A nanobody against an ArsR-family transcriptional regulator from Corynebacterium

A tryptophan on a strand is the landmark of this site on the target, an ArsR-family transcriptional regulator from Corynebacterium. Nearby lie loops bearing basic residues and a helix with two acidic side chains. Every structure and outcome described here is a computed prediction, plausible but untested by experiment.

Target sequence: MPSAVLADAQNHKASQLFKILGDPTRLHLLYLIANETRSRLCCVDLSESLNISAPTVTHHMKKLEAVNLVFRRKHGKWTFYEVNRTEFNKINKLVNTL

Starting nanobody (VHH) sequence: QVQLVESGGGLVQAGGSLRLSCAASGSTFSDYNMGWYRQAPGKQRDFLAVIGSKGVTYYADSVKGRFTISRDNAKNTAYLQMNSLKVEDTAVYYCAASEFGRGPDLYWGQGTQVTVSS

Structure prediction before any mutation:
Amino acid sequence: MPSAVLADAQNHKASQLFKILGDPTRLHLLYLIANETRSRLCCVDLSESLNISAPTVTHHMKKLEAVNLVFRRKHGKWTFYEVNRTEFNKINKLVNTL
Amino acid sequence: QVQLVESGGGLVQAGGSLRLSCAASGSTFSDYNMGWYRQAPGKQRDFLAVIGSKGVTYYADSVKGRFTISRDNAKNTAYLQMNSLKVEDTAVYYCAASEFGRGPDLYWGQGTQVTVSS
Repeated sequence: MPSAVLADAQNHKASQLFKILGDPTRLHLLYLIANETRSRLCCVDLSESLNISAPTVTHHMKKLEAVNLVFRRKHGKWTFYEVNRTEFNKINKLVNTL
Repeated sequence: QVQLVESGGGLVQAGGSLRLSCAASGSTFSDYNMGWYRQAPGKQRDFLAVIGSKGVTYYADSVKGRFTISRDNAKNTAYLQMNSLKVEDTAVYYCAASEFGRGPDLYWGQGTQVTVSS
């Protein structure tokens, strides 16, 4: 194995990101909002797609937003979500070092 | 594209009730989220409520408990039941439709005036 030992802070951050990604509902939500042809999904769209309540969607989106994996966007008082592809590229690079 | 026509507006006394209708034509109604907005003179257009194609609803805090959004897919119509009306509810009310994943409100009706008198 190449000896790429992660710095302690980087290792802790990566661990937090993987814990957040390790939820099946959050993964489904991420794949829904990452769809290029449907990039402006609101909480009602997500709720109906996964057959979960709107408060449950909001709960998961707050967790993803807190670790910079999604952006919460507004159009007037309406909210929708986008994937933070820059942050995901960092995760992809990290995984590829394994 | 979907075309929307609102009806049911008018003059009503404070404390009263009114039901707005939004008839849709031109596209498959069941593919759309339906919403209601209002615009008072000199103010920005405010979100009130939205209902998804499967019936999930979401309301602005200002109207929660007083207004109820509903839809009848067989009639291609969305409704806004407004109860306990106040003078500050006076506005032009707009129906809006959006396709799944295209943002909340892509198509607008022409609006219907609601006036609440004291």

Residues are numbered sequentially along each chain, without an antibody scheme. Initially, the binder's CDR2 gathers around target Glu48, Asn33 in CDR1 hydrogen bonds to target Asp45, and CDR3 runs alongside target Arg38, Arg40 and Leu41 and reaches Trp78. Each candidate is made from, and compared with, the best design so far.

1. Gly103 to Leu in the binder's CDR3 likely gives a poorer binder than the starting design. The glycine forms a backbone-to-backbone hydrogen bond with target Arg40, whereas the leucine candidate has no reliable modelled placement. Such close approach of two backbones may leave little room for a bulky side chain.

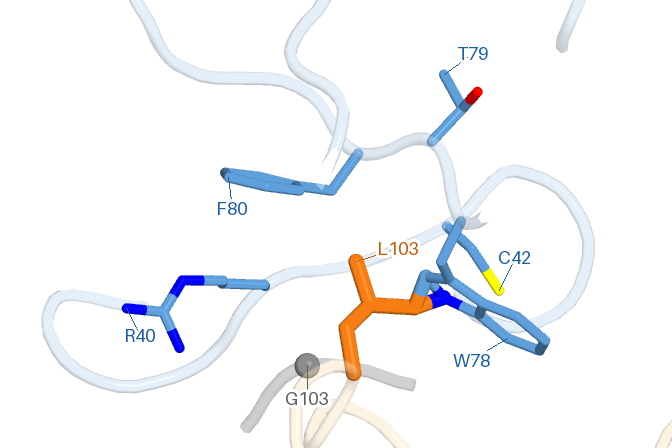
Gly103 to Leu near target Arg40, Cys42, Trp78 and Phe80, with the old side chain gray, the new one orange and target residues blue. Only one of the repeated predictions is pictured each time, with dashes for its possible hydrogen bonds; the discussion ignores those that don't recur across predictions.

2. There is reason to expect that Gly52 to Thr, in CDR2, weakens binding. The glycine only grazes target Val44 and Glu48, and with threonine the model finds no convincing complex. A branched side chain may crowd the neighbouring binder residues that hold Glu48.

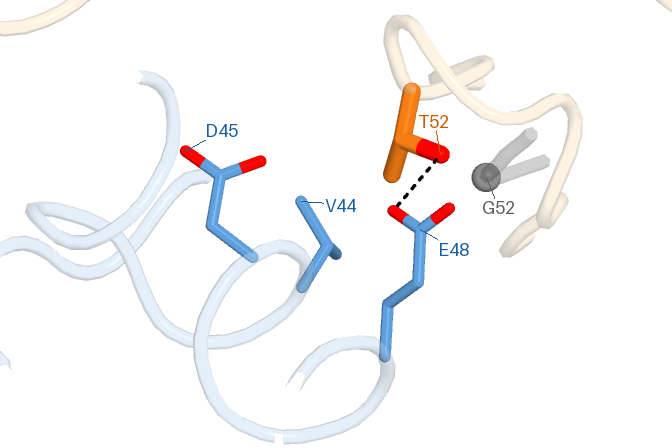
Gly52 to Thr near target Val44, Asp45 and Glu48.

3. Predicted affinity after Lys54 to Gly, also in CDR2, is reduced. The lysine rests against target Glu48 and shares hydrogen bonds with it; without it, the binder's position becomes uncertain. Glycine removes packing surface and a positive charge beside an acidic residue, and may also loosen the loop.

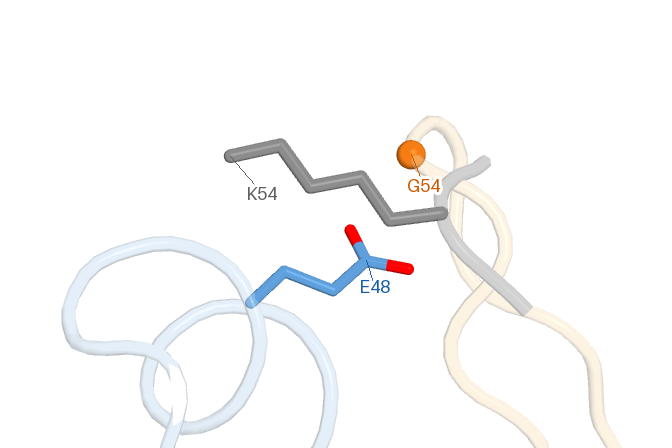
Lys54 to Gly beside target Glu48.

4. Gly103 to Ala is likely on par with the starting design. The backbone bond to target Arg40 gives way to a backbone hydrogen bond and packing with target Trp78. A methyl group apparently fits where leucine does not, but the exchange brings no net gain and the glycine stays.

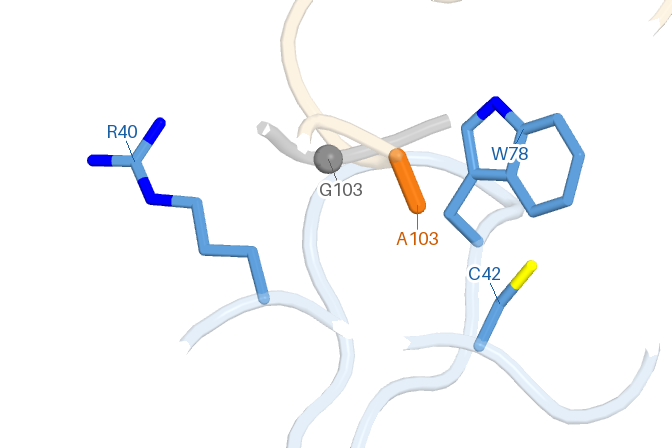
Gly103 to Ala near target Arg40, Cys42 and Trp78.

5. Together, Arg102 to Val and Gly103 to Glu in CDR3 are expected to weaken binding. The pair removes a positive charge close to target Arg38 and puts an acid where glycine bonds to target Arg40. Although the charges look complementary, no dependable binding mode emerges, and the separate effects cannot be told apart.

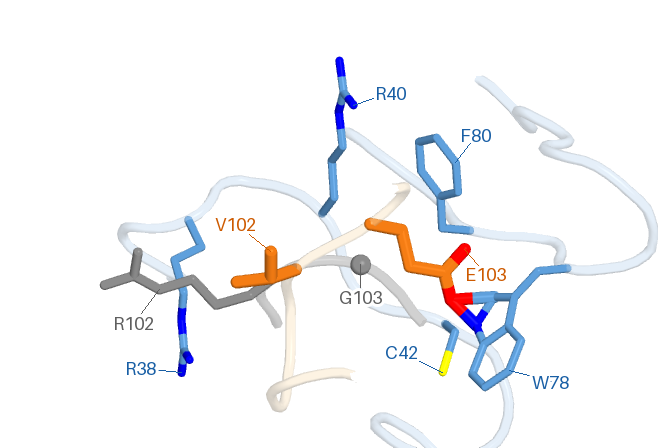
Arg102 to Val and Gly103 to Glu near target Arg38, Arg40, Trp78 and Phe80.

6. Modelled affinity falls after Arg102 to Trp. This substitution alone removes the like-charge pairing with target Arg38, yet the binder no longer docks convincingly. Any relief from repulsion seems outweighed by something the contacts do not reveal.

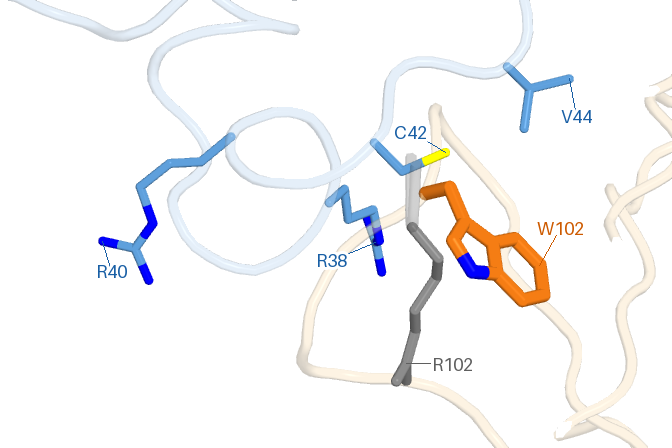
Arg102 to Trp near target Arg38, Arg40, Cys42 and Val44.

7. Arg102 to Tyr likely makes a poorer binder. A smaller, more polar ring also leaves the complex poorly defined. With valine, tryptophan and tyrosine all appearing in less favoured candidates, the arginine stays despite its proximity to target Arg38.

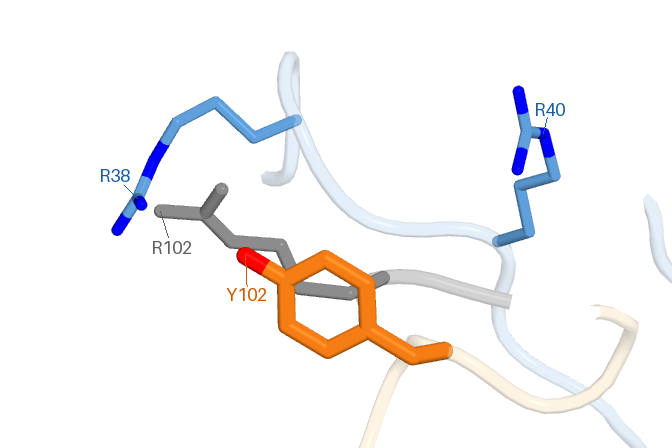
Arg102 to Tyr near target Arg38 and Arg40.

8. There is reason to expect that Ser53 to Arg, in CDR2, strengthens binding. Serine hydrogen bonds to target Glu48 through both backbone and side chain, and arginine keeps only the backbone bond. The contacts therefore do not explain the gain, although a positive charge plausibly suits the acidic helix carrying Asp45 and Glu48. This candidate becomes the best design so far.

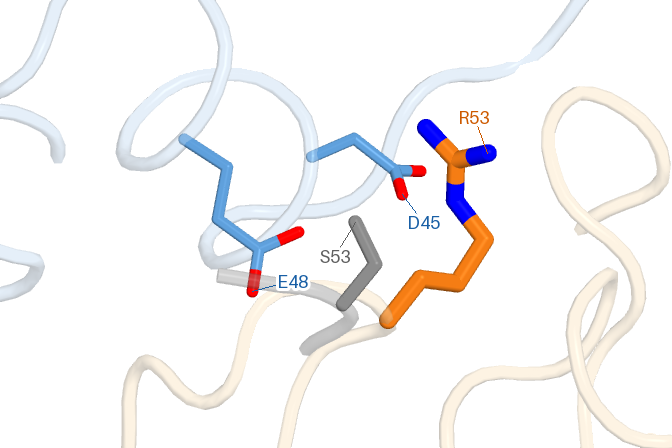
Ser53 to Arg near target Asp45 and Glu48.

9. Predicted affinity after Asn33 to His in CDR1 and Val56 to Met in CDR2 is lower. In the best design so far, Asn33 lies against target Val44 and Trp78 and hydrogen bonds to Asp45, while Val56 packs and bonds with target Glu48. The candidate has no trustworthy placement. Both replacements are larger, and either could crowd the helix.

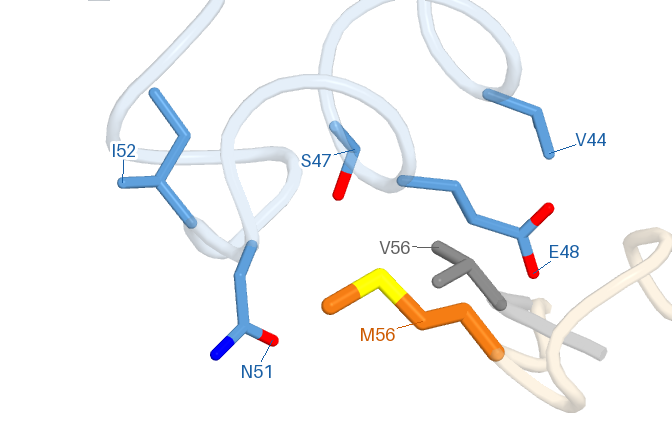
Val56 to Met near target Val44, Ser47, Glu48, Asn51 and Ile52.

10. Asn33 to Ser with Gly101 to Arg, in CDR3, likely gives a better binder. Serine retains contact with target Trp78 but gives up Val44 and Asp45. Arginine leans on target Leu41, replacing the glycine's backbone bond to target Arg40. Added packing may contribute, but neither substitution is tested alone. Both are carried forward.

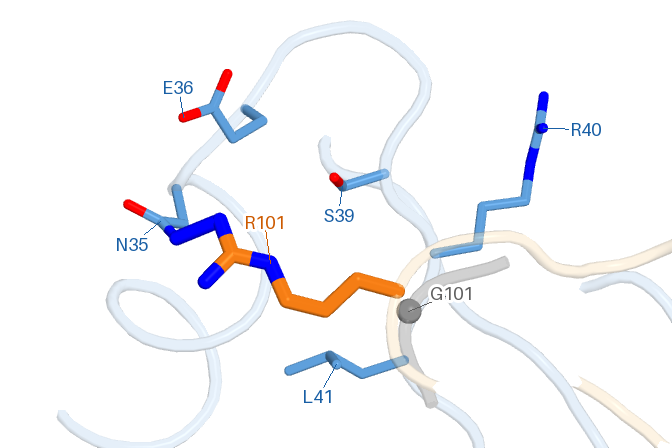
Gly101 to Arg near target Asn35, Glu36, Ser39, Arg40 and Leu41.

11. Tyr58 to Leu, in CDR2, is expected to strengthen binding. Tyrosine touches target Ala54, Pro55 and Lys77, and leucine only Lys77. Elsewhere, binder Arg101 gains a backbone-to-backbone hydrogen bond with target Arg40, suggesting that the smaller residue lets the whole binder settle more favourably. Leu58 joins the best design so far.

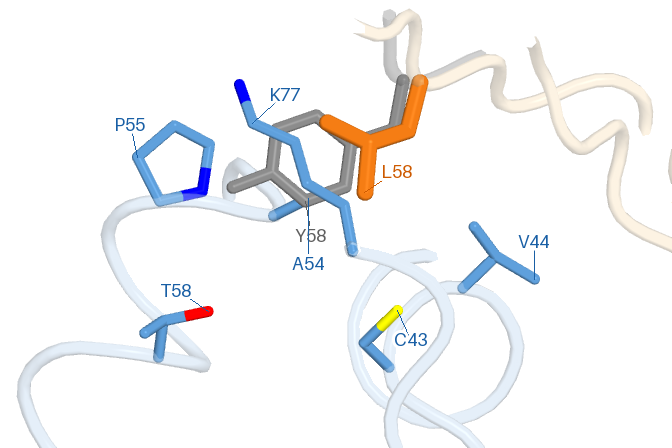
Tyr58 to Leu near target Val44, Ala54, Pro55 and Lys77.

12. Computed affinity drops sharply after Arg53 to Ser, which restores the starting residue. By this stage the arginine forms a salt bridge with target Asp45 as well as its backbone bond to Glu48. Serine merely brushes Glu48, and the bond between binder Arg101 and target Arg40 disappears too. The long, charged side chain appears to steady the interface well beyond CDR2.

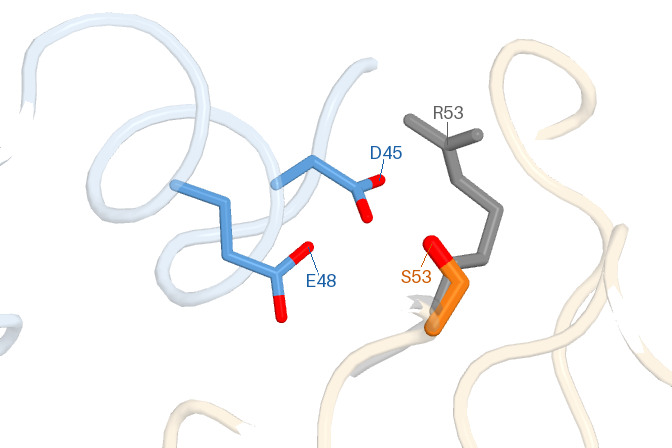
Arg53 to Ser near target Asp45 and Glu48.

13. Gly52 to Phe combined with Gly103 to Val likely yields a much poorer binder. Gly52 sits lightly against target Val44 and Glu48, and Gly103 now only skims target Arg40 and Phe80. The model cannot place the candidate with confidence. Either substitution could be responsible, since earlier candidates suggest limited room at both positions.

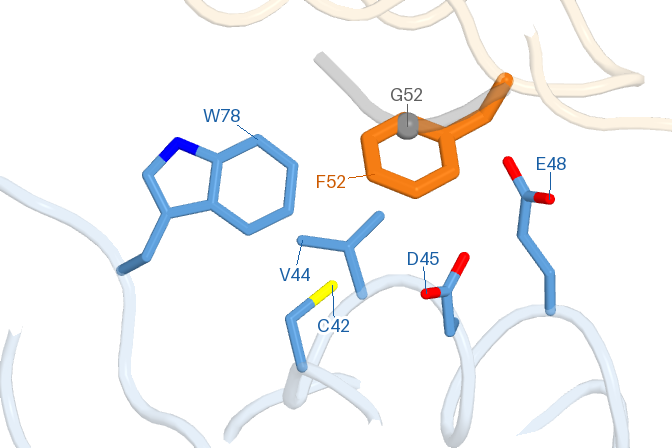
Gly52 to Phe near target Cys42, Val44, Asp45, Glu48 and Trp78.

14. There is reason to expect that Gly103 to Lys weakens binding. The lysine finds no lasting partner. Binder Arg101 also loses its backbone bond to target Arg40, and binder Pro104 loses its packing on target Arg73 and its hydrogen bond to His75. A long side chain here seems to displace the surrounding loop.

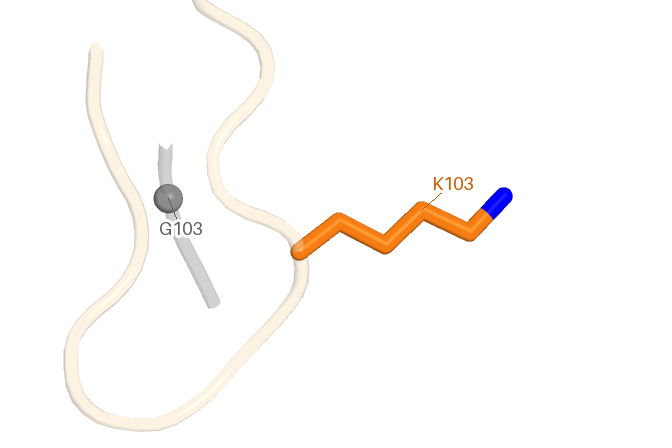
Gly103 to Lys, with the old binder laid onto the new pose and no target residue close enough to draw.

15. Predicted affinity after Leu106 to Arg, in CDR3, is greatly reduced. Leucine nestles against target His75, Trp78 and Phe80, while the arginine candidate lacks a credible docked arrangement. This aromatic patch probably suits a compact hydrophobic group better than a long, charged one.

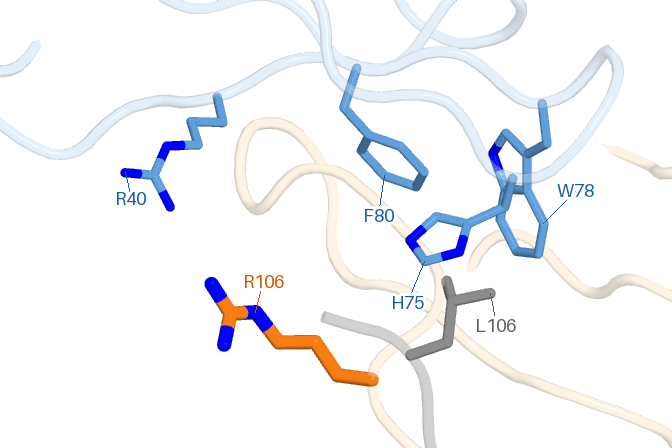
Leu106 to Arg, laid onto the earlier design's pose, near target Arg40, His75, Trp78 and Phe80.

16. Pro104 to Arg, in CDR3, is likely level with the best design so far. Proline contacts target Arg40, Arg73 and Phe80, with a backbone hydrogen bond to His75. Arginine instead lies against target Arg38 and bonds through its backbone to Arg40, close to that residue's like charge, while binder Arg101 loses its own bond to Arg40. Gains and losses appear to balance, and proline is retained.

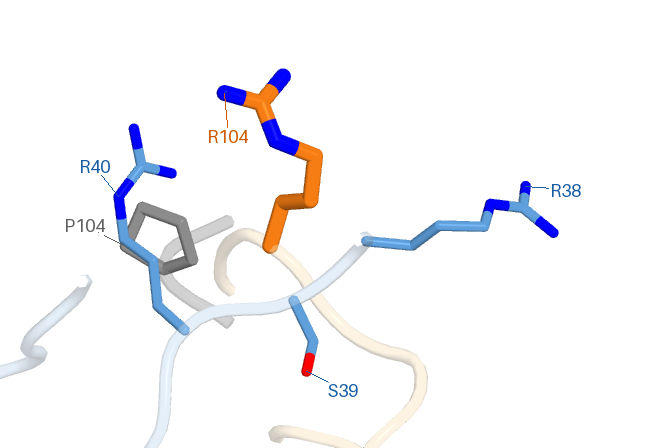
Pro104 to Arg, with the old binder laid onto the new pose, near target Arg38, Ser39 and Arg40.

17. Gly35 to Phe in CDR1, together with Arg101 to Tyr, is expected to weaken binding greatly. Gly35 makes only glancing contact with target Trp78, and Arg101 has a salt bridge to target Glu36 besides its backbone bond to Arg40. No well-defined complex results. Tyrosine cannot form that salt bridge and phenylalanine may collide with Trp78, but their shares of the loss are unknown.

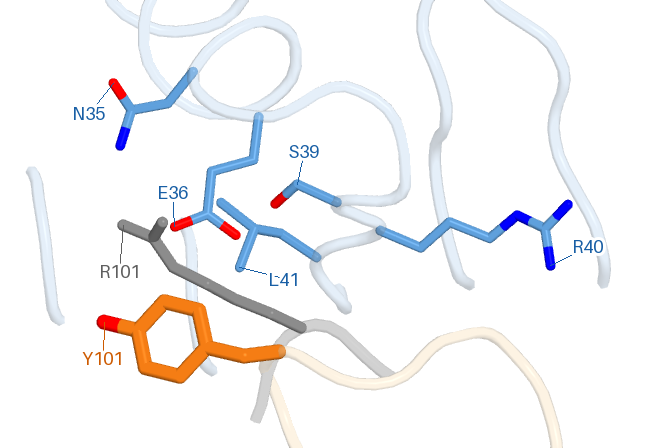
Arg101 to Tyr, laid onto the earlier design's pose, near target Asn35, Glu36, Ser39, Arg40 and Leu41.

18. Modelled affinity after Tyr59 to Gly, in CDR2, is essentially unchanged. Both residues make only marginal contact with target Lys77, so the ring seems to contribute little to the interface. The substitution is not carried forward.

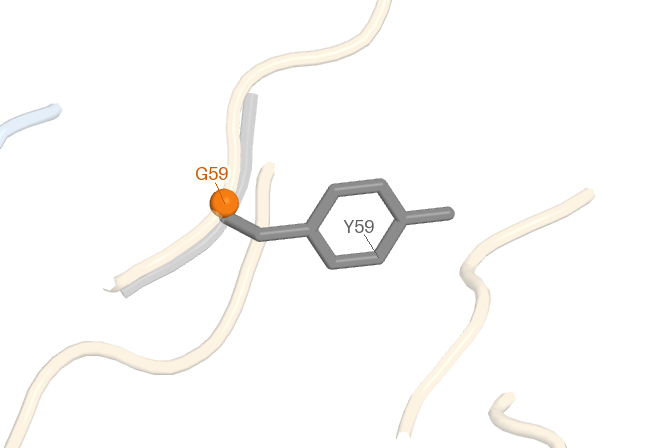
Tyr59 to Gly, with no target residue close enough to draw.

19. Ser98 to Leu, in CDR3, likely makes a far poorer binder. Serine fits against target Trp78 and Phe80, and with leucine the binder finds no reliable position. Although hydrophobic groups generally suit aromatic surfaces, this space is probably too tight for one so large.

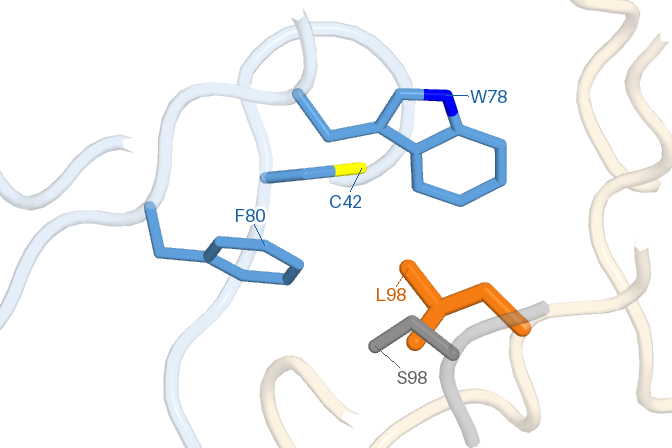
Ser98 to Leu near target Cys42, Trp78 and Phe80.

The best design overall is candidate 11, carrying Asn33 to Ser, Ser53 to Arg, Tyr58 to Leu and Gly101 to Arg. It is predicted to bind far better than the starting design, with moderate confidence in the modelled interface.

Final sequence: QVQLVESGGGLVQAGGSLRLSCAASGSTFSDYSMGWYRQAPGKQRDFLAVIGRKGVTLYADSVKGRFTISRDNAKNTAYLQMNSLKVEDTAVYYCAASEFRRGPDLYWGQGTQVTVSS

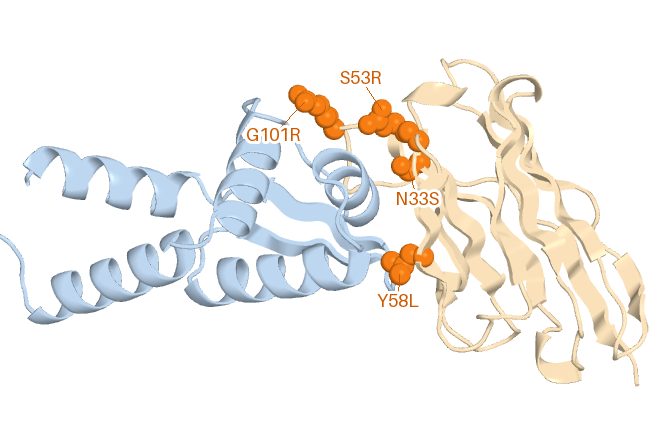
The whole final complex, with the target pale blue, the binder pale orange and side chains that differ from the start as orange spheres.

The predictions favour a binder that encloses target Trp78 and its neighbours His75 and Phe80. Small Ser33 and Ser98 and hydrophobic Leu106 do this with Tyr37, Phe47, Val50 and Pro104, although that proline can give way to arginine. At target Lys77, binder position 58 does better with leucine than tyrosine, and framework Asp61 supplies a salt bridge.

The target's acidic residues favour positive partners. Binder Arg53, which pairs with Asp45, has the clearest support. Lys54 and the backbone of residues 53 to 56 hold Glu48, while Arg101 reaches Glu36 and bonds to the backbone of Arg40, although its benefit is never isolated.

The predictions argue against adding bulk at binder Gly52 or Ser98, going beyond alanine at position 103, replacing Leu106 with arginine, shortening Arg53 or Lys54, or exchanging Arg102 for an aromatic residue. On this target, a small residue with few contacts may be what allows the rest of the binder to fit.